Engineer: The target is the ATP-dependent Clp protease adaptor ClpS from a Phycisphaerales bacterium: MPQDNESMPIDPPSFEESNETATATPELVEPIMDRLPPYAVLLHNDEVTDMLDVIETITDVTPLNRHRAVEVMLEAHMQGVSLVLTTHRELAELYMEQFESKGLTVTIEPAR

The starting nanobody, numbered sequentially along its chain, is: EVQLVESGGGLVQAGGSLRLSCVASGITISENVMAWYRQPPGNERDWVATILGDVTLYADSVKGRFTVSRDNAKNTLYLQMNSLEPEDTATYYCWDYNAKIWGQGTLVTVSS

Predicted complex (target, then binder):
Amino acid sequence: MPQDNESMPIDPPSFEESNETATATPELVEPIMDRLPPYAVLLHNDEVTDMLDVIETITDVTPLNRHRAVEVMLEAHMQGVSLVLTTHRELAELYMEQFESKGLTVTIEPAR
Amino acid sequence: EVQLVESGGGLVQAGGSLRLSCVASGITISENVMAWYRQPPGNERDWVATILGDVTLYADSVKGRFTVSRDNAKNTLYLQMNSLEPEDTATYYCWDYNAKIWGQGTLVTVSS
């Protein structure tokens, strides 16, 4: 009697596939930060603060080394605005607040 | 007395090269933010290039053609100008951002 088709047709493929595929729920395994939109931290020109103090503030607030901090300060001074770094929104907001507490003007925006 | 003295200007054919010098006396420029500016005939003074330590920044109009450099042993700032164009015709000035002094200027004329 070839009526055992019933015992074969109902694979619980969704459960078994779900279990095997669900254990690789890649969003939970991989760092979620890789999927968050990045934010640019922008330093604006400042004619009040001494250039060397601007450099020191950048190196104190951010992980940028002195060479990069000088580049950022010069670009902001000469061109009006410079990209300090790109990071996650919450950290970019913290950087903006830390720069403002030191008297510097910083904005953040979604990076492309 | 503190002075910046430019030299090396002259008449050059389009496509040619010229090297400007700015010799500082009465101050040491090795740690200072130094710049080149230029003033085309009948126009306002425009920024050309800035140097602090190893960091250099250029106006878009000269990027890739001009190179600012410094010889600390000679207390001298240089501007190497290549692929000169008639629009580069100007009086070129050395500026020290820290001492807030200008040089006297050196005239560059680029003929077509």

Analyst: All structures and binding effects here are computed, not measured.

Engineer: What does Y97->W do in the binder's CDR3?

Analyst: The starting design has no reliable placement on the target, so Y97 has no assignable partners. The variant ranks about the same. Its placement is also uncertain, so the larger ring cannot be interpreted, and Y97 stays.

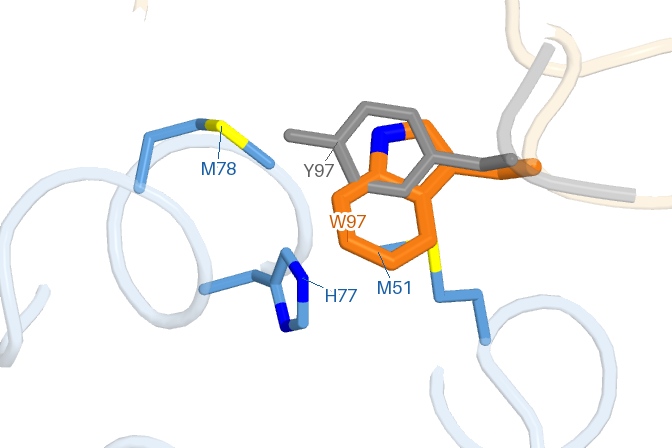
Y97->W with target M51, H77 and M78, showing the old side chain in gray, the new one in orange and target residues in blue. In every panel, a dashed line is a polar contact in that particular model; only those that persist from model to model count as bonds in the text.

Engineer: And L52->K in the binder's CDR2?

Analyst: This leucine's partners are likewise unknown. The calculation disfavors the substitution. Lysine puts a charge on a formerly hydrophobic position, but with neither model dependable, the cause is unclear.

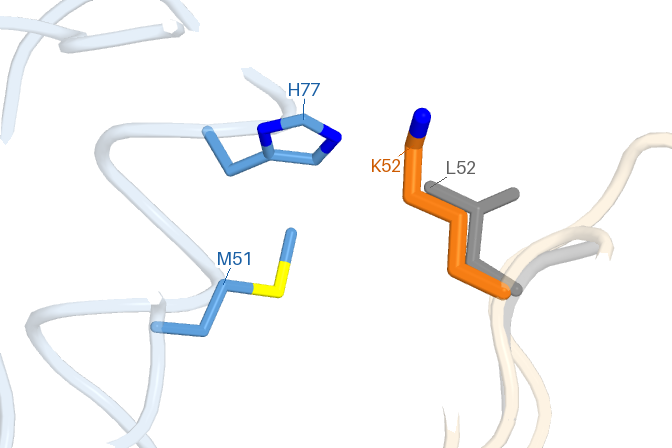
L52->K with target M51 and H77, the old binder overlaid on the new pose.

Engineer: What about L57->V, also in CDR2?

Analyst: L57 has no established contacts either. This variant scores above the start and becomes the parent sequence. A credible pose emerges, with V57 against target L74. The shorter, beta-branched side chain may let CDR2 settle onto the helical surface.

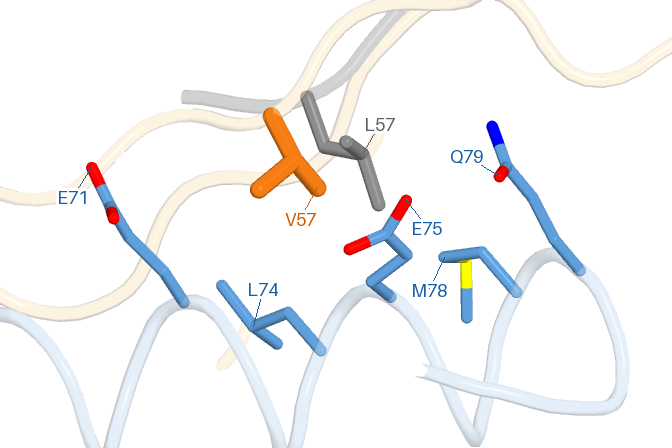
L57->V with target E71, L74, E75, M78 and Q79.

Engineer: How does T50->V + V55->T + V57->S fare?

Analyst: In CDR2, T50 touches target M78, V55 meets target H67, V70 and E71, and V57 rests on target L74. The combination is predicted to weaken binding greatly. Its docking becomes uncertain. Making both valines polar could cost hydrophobic contact, though the substitutions cannot be judged separately.

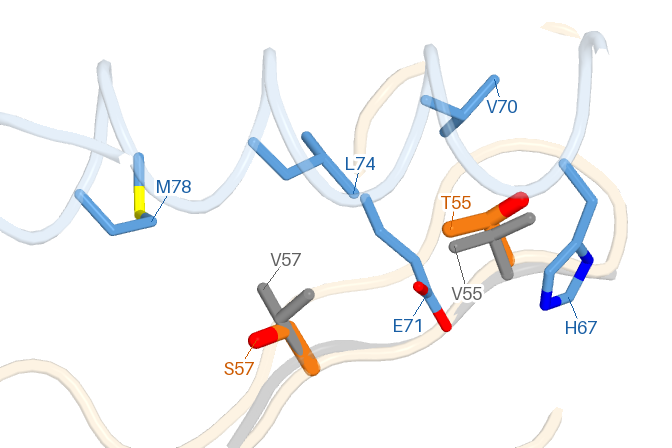
V55->T + V57->S with target H67, V70, E71, L74 and M78, overlaid on the parent's pose.

Engineer: Take V55->I alone.

Analyst: V55 lies against target H67, V70 and E71. Isoleucine ranks worse than the parent sequence. No trustworthy pose remains to show why one extra carbon matters in this background.

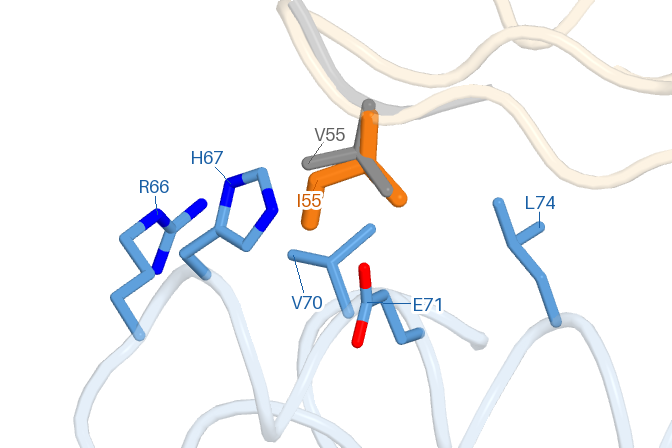
V55->I with target R66, H67, V70, E71 and L74, overlaid on the parent's pose.

Engineer: What happens with L52->W in the binder?

Analyst: Binder L52 touches target V70. The variant scores below the parent sequence, which stays. The model cannot place it reliably, so whether the indole ring fits here is unresolved.

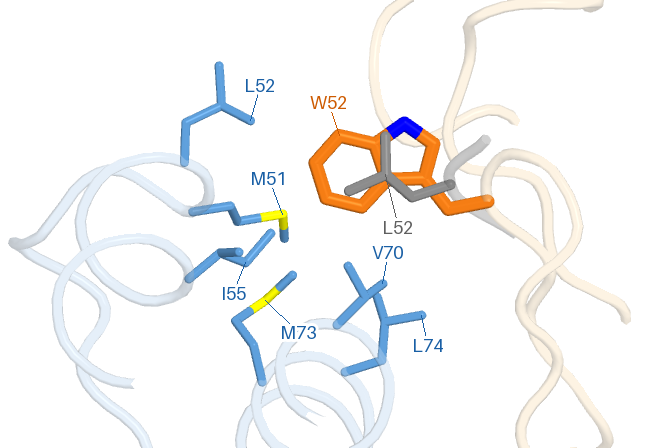
L52->W with target M51, L52, I55, V70, M73 and L74.

Engineer: And binder L52->V?

Analyst: This replaces the same leucine beside target V70. It is predicted to strengthen binding greatly and becomes the parent sequence. V52 keeps that contact while the binder repositions. Binder T50 trades target M78 for L74, binder V55 trades target E71 for R66, binder V57 gains target V70, and framework W47 leaves target Q79. The benefit probably comes from this reseating, since position 52 gains no partner.

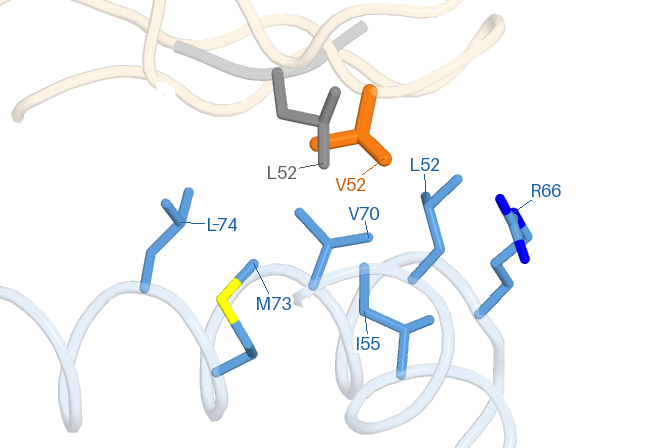
L52->V with target L52, I55, R66, V70, M73 and L74.

Engineer: What does V52->W + V55->I + Y97->D do?

Analyst: Binder V52 touches target V70, binder V55 meets target R66, H67 and V70, and binder Y97 lies against target M51, L74 and H77. The calculation favors the combination, making it the parent sequence.

The binder moves again. Its W52 spans target I55, V70, M73 and L74, a hydrophobic patch suited to a broad ring. Binder I55 contacts target H67, V70 and E71, and D97 hydrogen-bonds to target H77. Binder V33, Y37 and W47 gain target L74, M78 and Q79 respectively, while V57 leaves target V70.

Binder W52 and I55 each ranked worse alone in an earlier parent sequence, so their value seems to depend on context. No single substitution can take the credit.

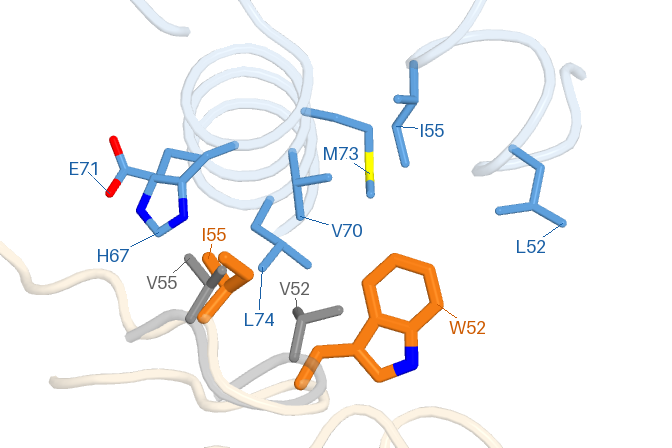
V52->W + V55->I with target L52, I55, H67, V70, E71, M73 and L74, the old binder overlaid on the new pose.

Engineer: How about V33->F + T50->Y + W52->L?

Analyst: V33, in CDR1, touches target M51 and L74, T50 touches target L74 and M78, and W52 covers the hydrophobic patch. This variant ranks far worse. It has no dependable pose. Two new rings might crowd target L74 while leucine underfills the patch, but their effects are not isolated.

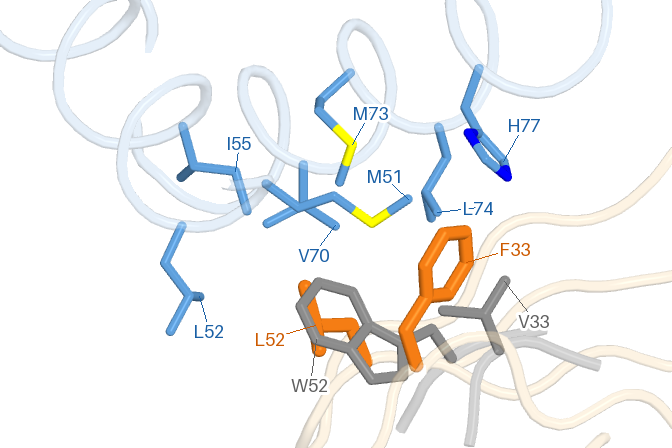
W52->L + V33->F with target M51, L52, I55, V70, M73, L74 and H77.

Engineer: Does A99->N in CDR3 change anything?

Analyst: A99 makes no consistent contact with the target. The variant scores about level with the parent sequence, so alanine stays. Asparagine finds no partner either, and binder V33 loses target L74 without evident cost.

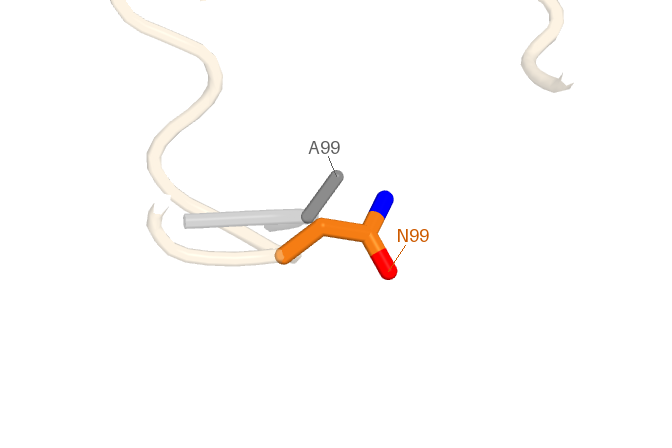
A99->N, with no target residue near enough to draw.

Engineer: What does the binder's V57->L do?

Analyst: V57 now sits against target E71, L74 and E75. Restoring leucine is strongly disfavored by the calculation. It touches the same three residues, so the contacts do not explain the drop. Valine outranks leucine in two backgrounds, however, suggesting that its compact shape suits this spot.

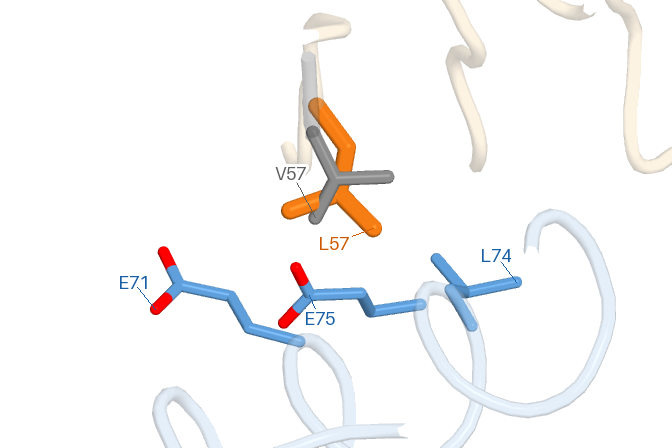
V57->L with target E71, L74 and E75.

Engineer: And T50->F in CDR2?

Analyst: T50 rests on target L74 and M78. The variant scores far below the parent sequence. F50 reaches target I55, V70, M73 and L74, the patch W52 occupied, and the binder shifts. Binder W52 gains target L52, Y37 hydrogen-bonds to target H77, and W47 gains target L74. Binder V33, Y37 and W47 lose target L74, M78 and Q79 respectively. The ring seems to impose a poorer arrangement despite the new contacts.

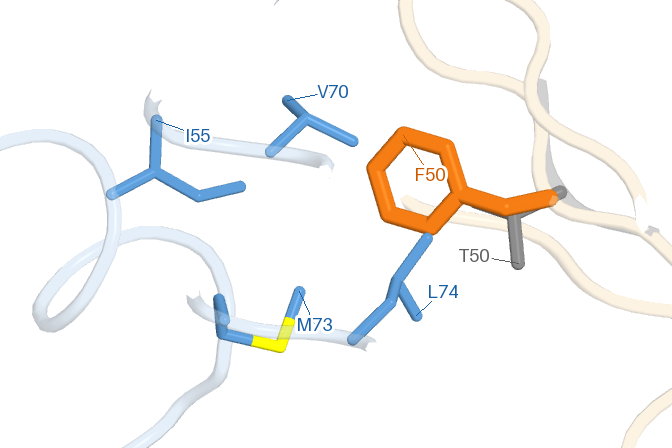
T50->F with target I55, V70, M73 and L74, the old binder overlaid on the new pose.

Engineer: What about N32->H in CDR1?

Analyst: N32 has no regular partner on the target. Predicted binding is essentially unchanged, and N32 stays. The binder shifts, but histidine forms no lasting contact, which may explain the indifference.

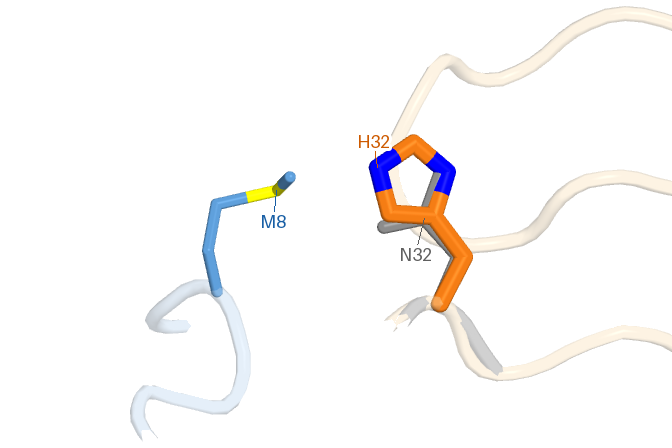
N32->H with target M8, the old binder overlaid on the new pose.

Engineer: And T28->I in that loop?

Analyst: T28 also lacks a persistent target contact. The calculation rates the variant about equal, so T28 is kept. Isoleucine stays clear of the interface, apparently with nothing to bury its hydrophobic surface against.

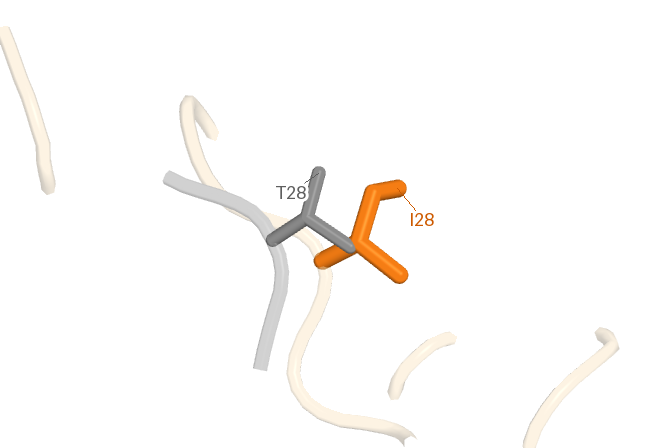
T28->I, with no target residue within drawing range.

Engineer: How does the binder do with I55->L + V57->L + N98->G?

Analyst: Binder I55 touches target H67, V70 and E71, and V57 touches target E71, L74 and E75. N98, in CDR3, has no stable partner. The variant ranks far worse. Its placement is unreliable. V57->L is very costly alone and could account for this, leaving the other two substitutions unresolved.

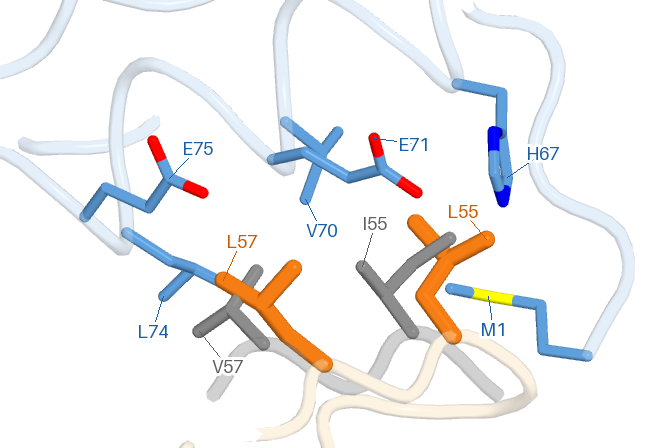
I55->L + V57->L with target M1, H67, V70, E71, L74 and E75.

Engineer: What comes of T50->D?

Analyst: T50 lies against target L74 and M78. Aspartate is predicted to weaken binding sharply. It keeps both neighbors, but the binder moves: Y37 and W47 lose target M78, and D97 loses its close packing with target H77. A carboxylate beside two nonpolar side chains probably sheds water without compensation.

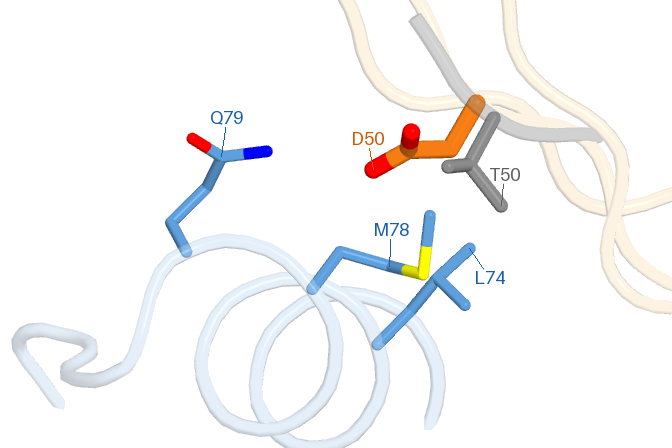
T50->D with target L74, M78 and Q79.

Engineer: Which design ranks best overall?

Analyst: The one carrying L52->W + V55->I + L57->V + Y97->D. It ranks far above the start and has a confidently predicted interface. Its sequence is: EVQLVESGGGLVQAGGSLRLSCVASGITISENVMAWYRQPPGNERDWVATIWGDITVYADSVKGRFTVSRDNAKNTLYLQMNSLEPEDTATYYCWDDNAKIWGQGTLVTVSS

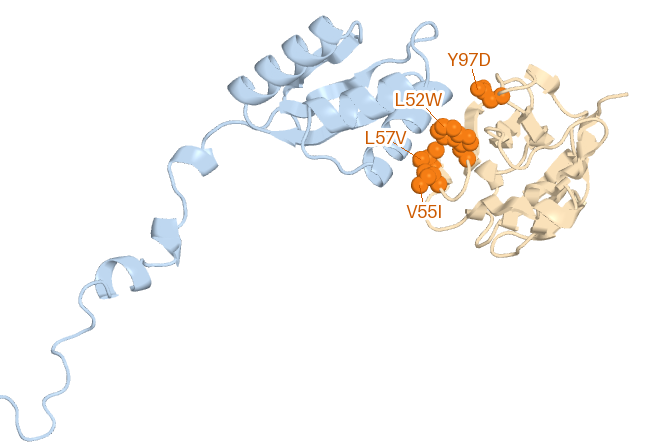
The final complex, with the target pale blue, the binder pale orange and side chains that differ from the start as orange spheres.

Engineer: What does this target want from a binder?

Analyst: The predictions favor mostly hydrophobic coverage of the helical surface around target V70, L74 and M78, led by CDR2. That means compact valine at binder 57 and small, uncharged threonine at 50. They also favor a set whose members work in context: tryptophan at 52 over the hydrophobic patch, isoleucine at 55 beside target H67, V70 and E71, and aspartate at 97 hydrogen-bonding to target H77. Binder V33 adds contact with target M51 and L74, while framework Y37 and W47 cover target M78.

The calculation argues against phenylalanine or aspartate at binder 50 and leucine at 57, and against adding W52 or I55 alone to the earlier parent sequence. The substitutions tried at binder 28, 32 and 99, which lack consistent target contacts, offer no predicted gain.